The binder covered a patch of a bacterial acyltransferase made of exposed strands, the loops between them and one side of a neighbouring helix. Hydrophobic side chains ran through this surface, with charged ones scattered among them.

The target sequence: MSGRPAGQGGSVHGGQPAAAGSSLPSGVVRIGLVQSACTPDREANIQQALAGIAEAARLGADVVCLQELFAGEYPCQAEEHAKFAEAEAVPGALTERVAAAAKAHGVVVVASVFERRTPGLFHNTCVIFDVDGVQAGLYRKMHIPDDPHYYEKFYFTPGDTGFMSVPTSKLAVGPLVCWDQWYPEAARLTAMAGAQAIFYPTAIGWLDGEEDLRAAQYESWDTMLRSHAIANGVFVVAVNRCGHEGPLKFWGASVVYAPSGEAIVKLSHDEPATVVVECDLERIEWSRTRWPFFRDRRIDAYGGLMLRWGR

The starting 64-residue minibinder: MKERRIVIEIRRDGDKVDVTVEVYESDDDDDDDFELVNRVVMRQKAENFNFDDFLEQVKYPAGF

Folding the sequences together gives this model.
């Protein structure tokens, strides 16, 4: 019998395995959020994202999160075959520019891109670069929306990476994407994998003609993000685009929630901005020891979560 | 009760502003020993900067 057990025997797909023991980064991490409005000019959108990384670094960021699909206007408002031409390989020209910015400024970068994995197979992909510009990990969006002006199922295959924590020199990054934020299971599994902060590159907004629903839609979104921070004892970062793109008004309001559920910052609905906030990673254990939602889990009882219905 | 000291610096840089908020707190028994407990640094267009809107964005960490 010469078989080697599955496990920590070498390089694995995605990120490096977490080190044995508790060698996670500690202390204060400085998290940068880049909230932007996109235009039809792809190169201008890319340049503003790269400038946002540089600005966040100048303001002291250790890690910078960009908004979902930052290189262009949101591509999924209609089912258009021409939009597939916007997809690129990962690694590829776009991610190499992001990697170079991570290296040039010495920051971790969390970036969502339109991935062409192979001819005819596409993903909404979150790539993480460490401070040396090396790809630390990759997450493919698992929960894909299919709703008016969010026809992502036309474009993206659901991810196959599972839910993960990506170790970096600055923190353990929990990469998720936009629609994933509506599913407590995604946040929980990402936190259970060791994430210290969950990052949601996001593109969500209000539709013209739904003005009466605006407050409730935003408040539901905000509540979900806050609940993930509290329930998991982690930092939650959502970076949402702003501005109008056709009938969608993206509502901005990029936010950082502490493990307490305290909002460290909430950006405006309308204004592009770069913000850097301090997040004390020691608050994770402080919160979890006092609100024991992790260690009190009834793991003997949750098997029903794998059913579509309780029978 | 904790005392708070809030320091806000607004610096114009061309068509942009950089705004720094630092929040310091002291214990009831150590009024002279303020510790930095939060820092937010934001950069945006100067023409769109509104101080009341900015305060709303940072009100929880600033204690407003």
């Amino acid at each position: 019998m010469s078989g080697r057990p599955a496990g920590q025997g070498g390089s694995v797909h995605g990120g490096q395995p977490a080190a044995a023991g508790s060698s996670l980064p500690s202390g204060v991490v400085r998290i940068g959020l880049v909230q932007s409005a996109c235009t039809p000019d792809r190169e201008a959108n890319i340049q503003q994202a790269l400038a946002g990384i540089a600005e966040a670094a100048r303001l002291g960021a250790d890690v910078v999160c960009l908004q979902e699909l930052f290189a262009g206007e949101y591509p999924c408002q209609a089912e258009e075959h021409a939009k597939f031409a916007e997809a690129e390989a990962v690694p590829g020209a776009l991610t190499e520019r992001v990697a170079a910015a991570a290296k040039a400024h010495g920051v971790v970068v969390v970036a969502s891109v339109f991935e062409r994995r192979t001819p005819g197979l596409f993903h909404n992909t979150c790539v993480i670069f460490d401070v040396d510009g090396v790809q630390a990990g990759l997450y493919r969006k698992m929960h894909i929306p299919d709703d008016p002006h969010y026809y992502e199922k036309f474009y993206f295959t659901p991810g196959d990476t599972g839910f993960m924590s990506v170790p970096t020199s600055k923190l353990a990054v929990g990469p998720l994407v936009c629609w994933d934020q509506w599913y407590p299971e995604a946040a929980r599994l990402t936190a259970m994998a060791g994430a210290q902060a969950i990052f949601y590159p996001t593109a969500i907004g209000w539709l013209d003609g739904e003005e009466d629903l605006r407050a409730a839609q935003y408040e539901s979104w905000d509540t979900m993000l806050r609940s993930h921070a509290i329930a998991n004892g982690v930092f939650v970062v959502a970076v949402n685009r702003c501005g109008h793109e056709g009938p969608l008004k993206f509502w901005g309001a990029s936010v950082v929630y502490a493990p307490s559920g305290e909002a460290i910052v909430k950006l405006s609905h309308d204004e592009p901005a770069t913000v850097v906030v301090e997040c004390d990673l020691e608050r994770i254990e402080w919160s979890r020891t006092r609100w024991p939602f992790f260690r009190d889990r009834r793991i003997d009882a949750y098997g029903g979560l794998m059913l579509r219905w309780g029978r | 009760m904790k005392e708070r000291r809030i320091v806000i610096e607004i610096r114009r840089d061309g068509d942009k502003v950089d705004v720094t908020v630092e929040v310091y707190e002291s214990d009831d028994d150590d009024d002279d020993d303020f510790e930095l407990v939060n820092r937010v640094v934001m950069r945006q267009k100067a023409e769109n900067f509104n101080f009341d809107d900015f305060l709303e964005q940072v009100k929880y960490p600033a204690g407003f």

All structures and changes in binding described here were predicted by computation, and none was measured.

At the start, the binder's third strand lay alongside a target strand, with R39, V41 and R43 making backbone hydrogen bonds to the target's E278, V276 and T274. Each new design was made from the best one so far, called the parent.

The first design combined D18N, in the binder's second strand, with L36K, in its third. D18 had formed a salt bridge with target R58, while L36 only grazed target E278. The pair came out ahead in the prediction and became the parent. N18 had no lasting contact, but K36 formed a salt bridge with E278. A lysine plausibly suited that acidic neighbour better than a leucine, though either change could have contributed.

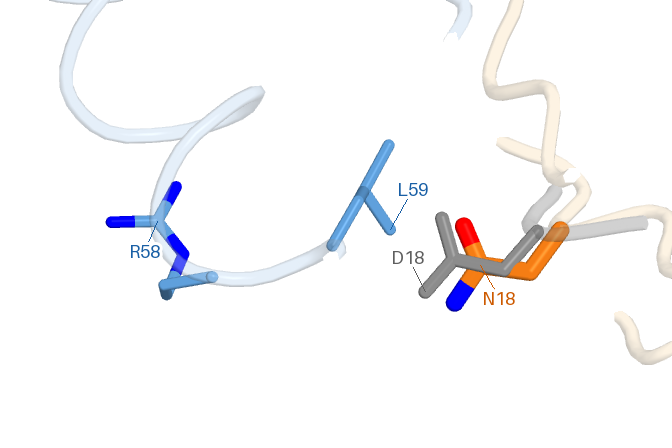
D18N near target R58 and L59, with the old side chain in gray, the new one in orange and target residues in blue. These views use one predicted model apiece and draw its polar contacts as dashes; the discussion ignores those that don't recur across predictions.

Next came K36N and P61E, replacing the lysine paired with target E278 and a loop proline resting on target I264. Binding was predicted to weaken sharply. The binder could not be placed reliably, so its contacts were unknown. Losing the salt bridge could have hurt, as could putting a charge beside an isoleucine.

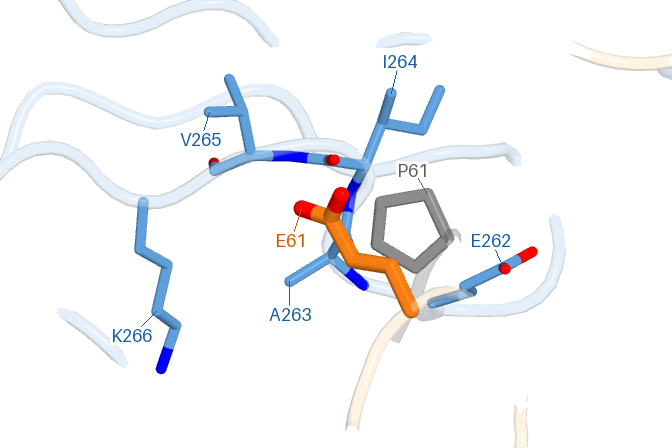
P61E, laid onto the parent's pose, beside target residues E262 to K266.

M42L and Q57K followed. M42 had sat against target A273 and V275, while Q57, in the binder's helix, lay along target K266, L267 and S268 and made two hydrogen bonds to their backbone. Predicted binding was essentially unchanged, and the parent stayed. L42 kept V275, and K57 still touched K266 and L267 without those hydrogen bonds, suggesting that they were dispensable in this combination.

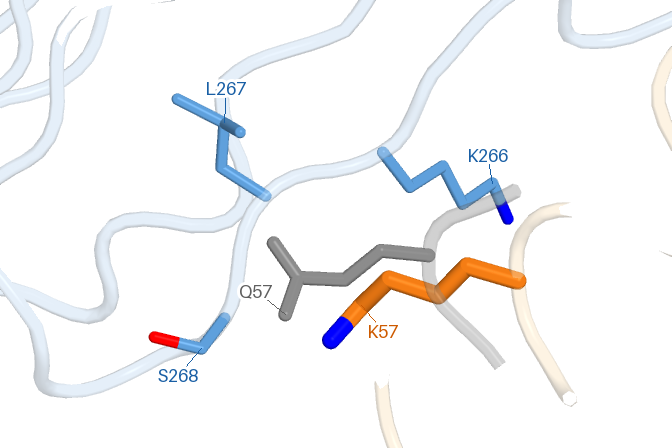
Q57K beside target K266, L267 and S268.

Another design paired Q57E, at that same helix position, with R39K, where the arginine had leaned on target E278 and bonded to its backbone. It came out far behind in the prediction. K39 preserved both interactions, but E57 had no stable contact, and binder Y60 and P61 lost theirs too. The glutamate was the likelier cause, perhaps because its charge was unwelcome near an already acidic surface.

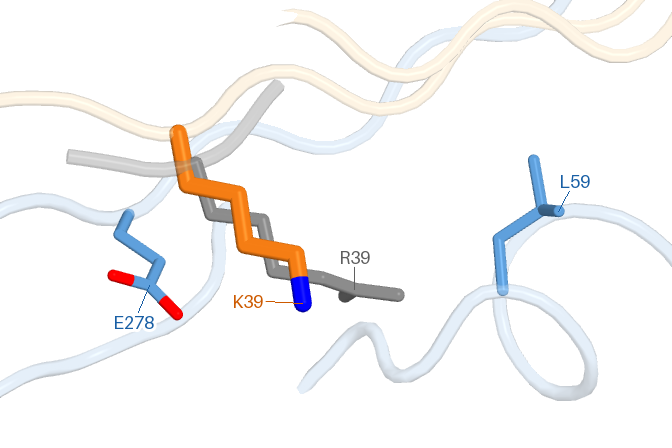
R39K with target L59 and E278.

M42I and Y60L changed the methionine lying on target A273 and V275 and a loop tyrosine touching target A263. Together they were predicted to strengthen binding, and both were carried forward. I42 nestled against target L267 and V275, while L60 made no consistent contact. Among other shifts, binder V40 gained target V265 and binder K59 gained target A263. Isoleucine favors strands and may have fitted this hydrophobic patch better, but its effect was not separated from that of Y60L.

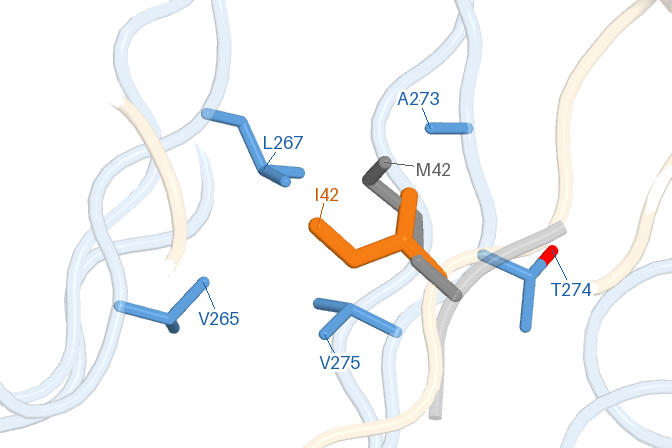
M42I among target V265, L267, A273, T274 and V275.

N38K was made alone, at a third-strand asparagine that scarcely reached target I264. The design came out far ahead in the prediction and became the parent. K38 lay against I264 and hydrogen-bonded to its backbone. Lysine probably served twice here, with its long carbon chain covering the isoleucine and its amino tip reaching a backbone carbonyl.

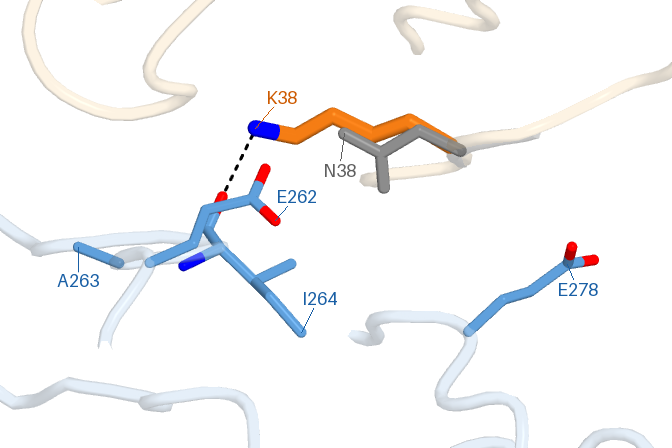
N38K near target E262, A263, I264 and E278.

Then came V41I and N48Y. V41 had touched target L59 and paired with the backbone of target V276, and the loop residue N48 had hydrogen-bonded to target E271. The prediction was level with the parent, so neither was kept. I41 reproduced the valine's contacts, while Y48 gave up the hydrogen bond and rested on target E271 and P272, possibly an even trade.

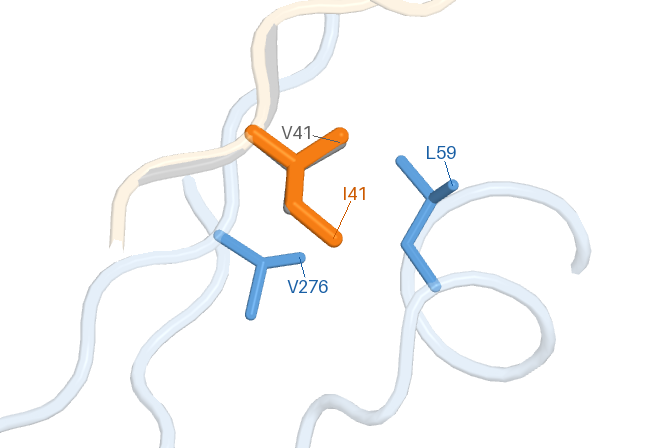
V41I with target L59 and V276.

V41I was also combined with R39K, changing the residues paired with target V276 and E278. Predicted binding hardly moved, and the parent remained. Both positions kept all their contacts, as might be expected when similar side chains are swapped and the hydrogen bonds belong to the backbone.

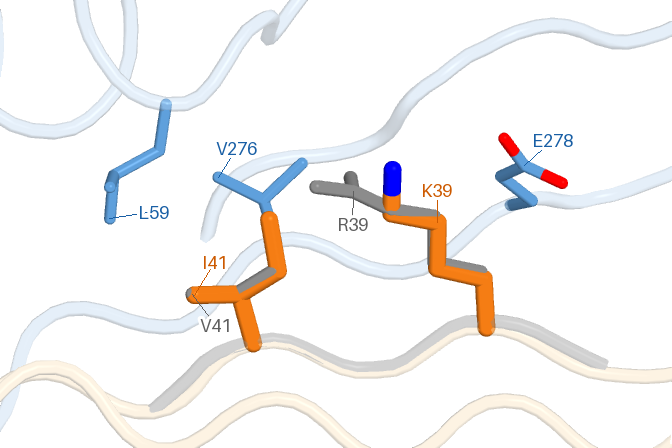
V41I and R39K alongside target L59, V276 and E278.

V40N and K59M replaced a valine seated on target V265 and V277 and a loop lysine touching target A263 and K266. This design fell far behind in the prediction, and no dependable binding arrangement emerged. A polar asparagine would probably sit poorly between two valines, though the change at binder position 59 may have shared the blame.

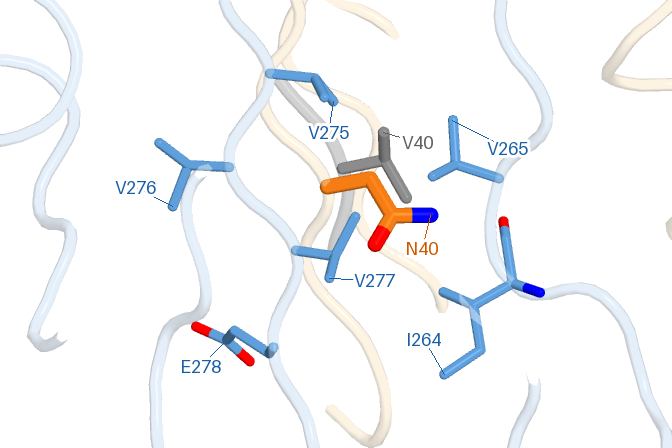
V40N, superimposed on the parent's pose, near target V265 and V277 and their neighbours.

K36L and K59L turned two binder lysines into leucines. One had bridged to target E278, and the other had lain against target A263 and K266. The changes were predicted to weaken binding greatly. Neither leucine held a contact, and binder R39 lost its backbone bond to E278. New contacts appeared elsewhere, but apparently did not make up for the loosened end of the strand pairing.

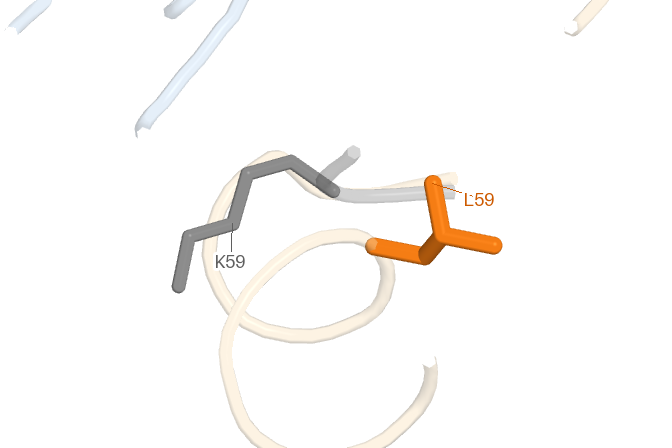
K59L, with the parent laid onto the new pose and no target residue near enough to draw.

In the next design, K16I replaced a second-strand lysine salt-bridged to target E55, and V58I enlarged a helix valine that just brushed target I264. Predicted binding was much weaker. With no trustworthy placement of the binder, the cause stayed open: the lost charge pair was one candidate, and extra bulk in the helix another.

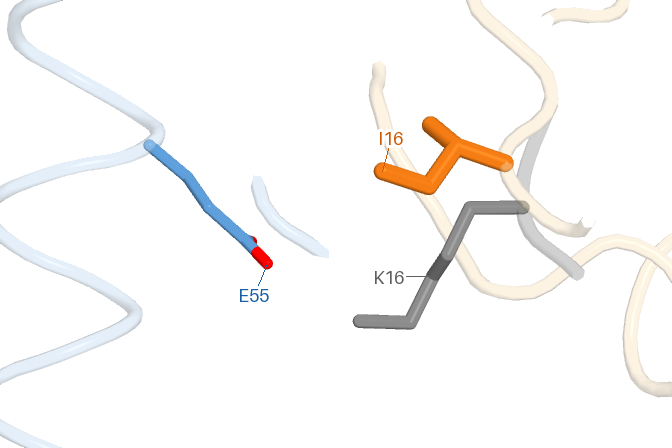
K16I, laid onto the parent's pose, beside target E55.

N18F and R43F put two aromatic rings by the target's helix. N18 had only skimmed target L59, whereas R43 had pressed against target E55 and L59 and formed a salt bridge with E55. The pair came out far behind in the prediction. F18 touched target E55, R58 and L59, and F43 touched E55 and kept its backbone bond to target T274. The salt bridge was gone, however, and binder V40 and I42 each lost a hydrophobic partner. The rings seemed a poor substitute at this charged helix.

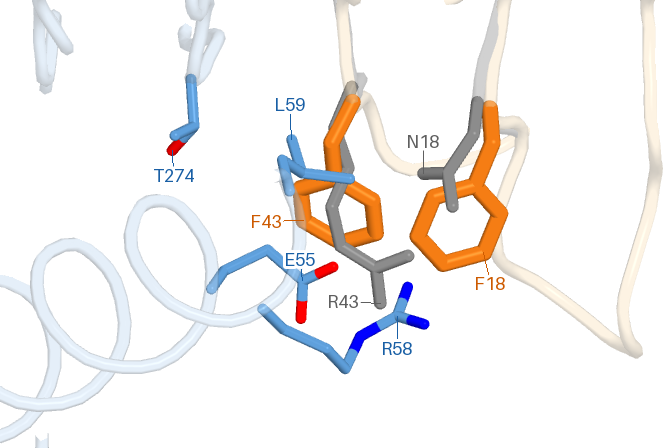
R43F and N18F with target E55, R58, L59 and T274.

K36L and R43G changed the residues that formed salt bridges with target E278 and E55, respectively. A large weakening of binding was predicted. L36 hardly reached E278, and G43 retained only the backbone bond to target T274. Backbone pairing there apparently could not replace the two charged side chains, although their separate shares were unknown and glycine may also have made the strand more flexible.

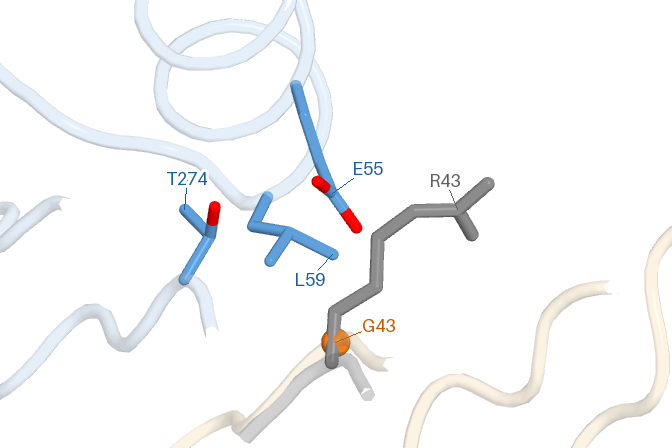
R43G near target E55, L59 and T274.

N18D restored the starting aspartate where the asparagine had made glancing contact with target L59. The design tied with the parent in the prediction and was not adopted. D18 regained its salt bridge with target R58, which therefore seemed to add little. This also pointed to L36K as the likelier source of the first design's gain.

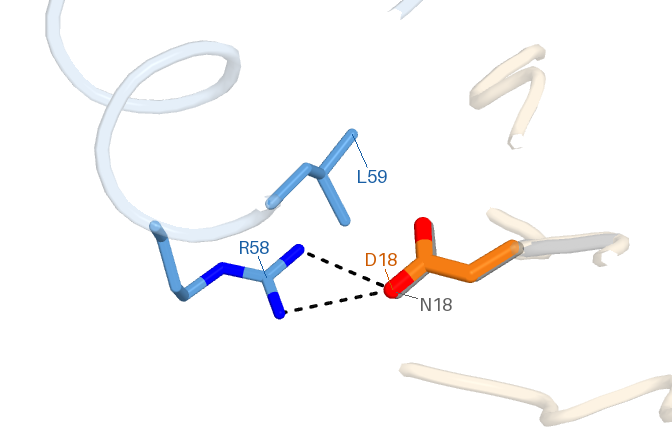
N18D beside target R58 and L59.

R39K was then made by itself, at the arginine lying against target E278. It made no appreciable difference to predicted binding, and R39 was retained. K39 had the same packing and backbone bond. Although the parent had since changed, this supported the suspicion that Q57E caused the drop when those two changes were paired.

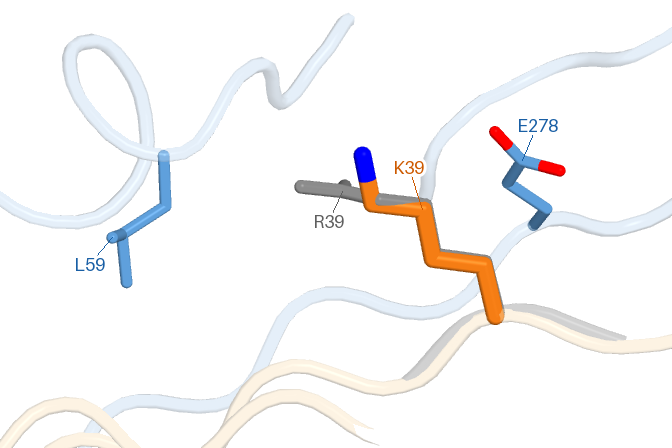
R39K next to target L59 and E278.

Q44R and Q57K replaced two glutamines, one in the third strand touching target E271 and the other lying along target K266 to S268. The combination was predicted to weaken binding substantially. R44 gained a salt bridge with E271, but binder N48 lost its hold on that residue, and K57 had no persistent contact. Since Q57K had been tolerated alongside M42L, the damage may have depended on R44 or on the newer parent.

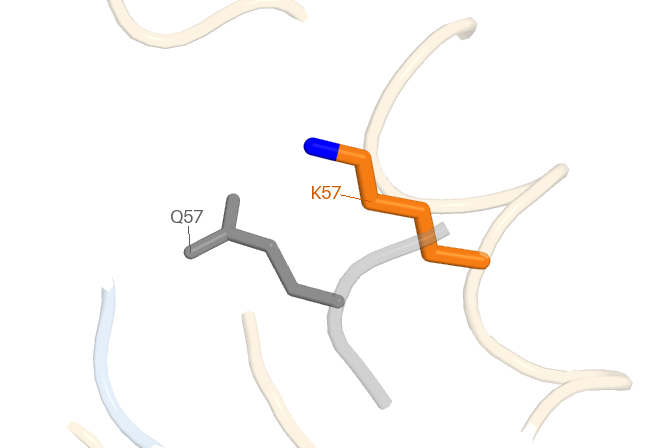
Q57K, with the parent overlaid on the new pose and no target residue within drawing range.

The best design overall was the one that introduced N38K. It carried D18N, L36K, N38K, M42I and Y60L, and came out far ahead of the start in the prediction, with a confidently modelled interface.

Its sequence: MKERRIVIEIRRDGDKVNVTVEVYESDDDDDDDFEKVKRVVIRQKAENFNFDDFLEQVKLPAGF

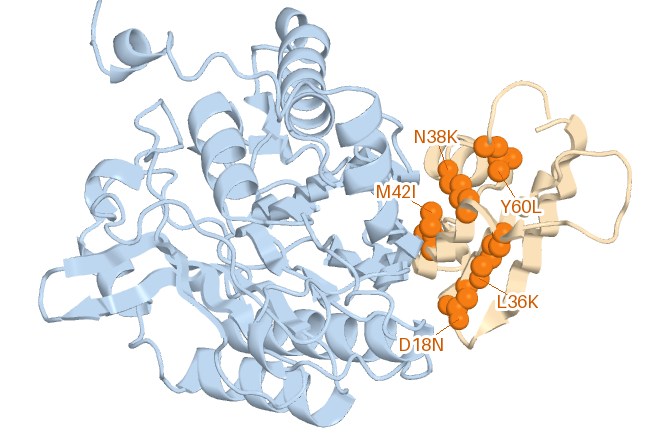
The whole final complex, with the target in pale blue, the binder in pale orange and side chains that differ from the start as orange spheres.

Against this target, the predictions favored a binder strand paired through positions 39, 41 and 43 with the target's E278, V276 and T274, with hydrophobic V40 and I42 covering the target's V265, L267, V275 and V277. Around that core they favored long, positive side chains. The clearest evidence was for K38 against target I264, while K36 at target E278, K16 and R43 at target E55, and K59 by target A263 and K266 were supported only by paired changes. Binder Q44, N48 and Q57 completed the interface.

Similar side chains were tolerated at binder positions 39 and 41, as was either asparagine or aspartate at 18. The predictions disfavored designs that removed the charges at 16, 36 or 43, made position 40 polar, placed glutamate at 57 or 61, or combined R44 with K57. Extra contacts, even new salt bridges, did not rescue predicted binding when those established interactions were disturbed.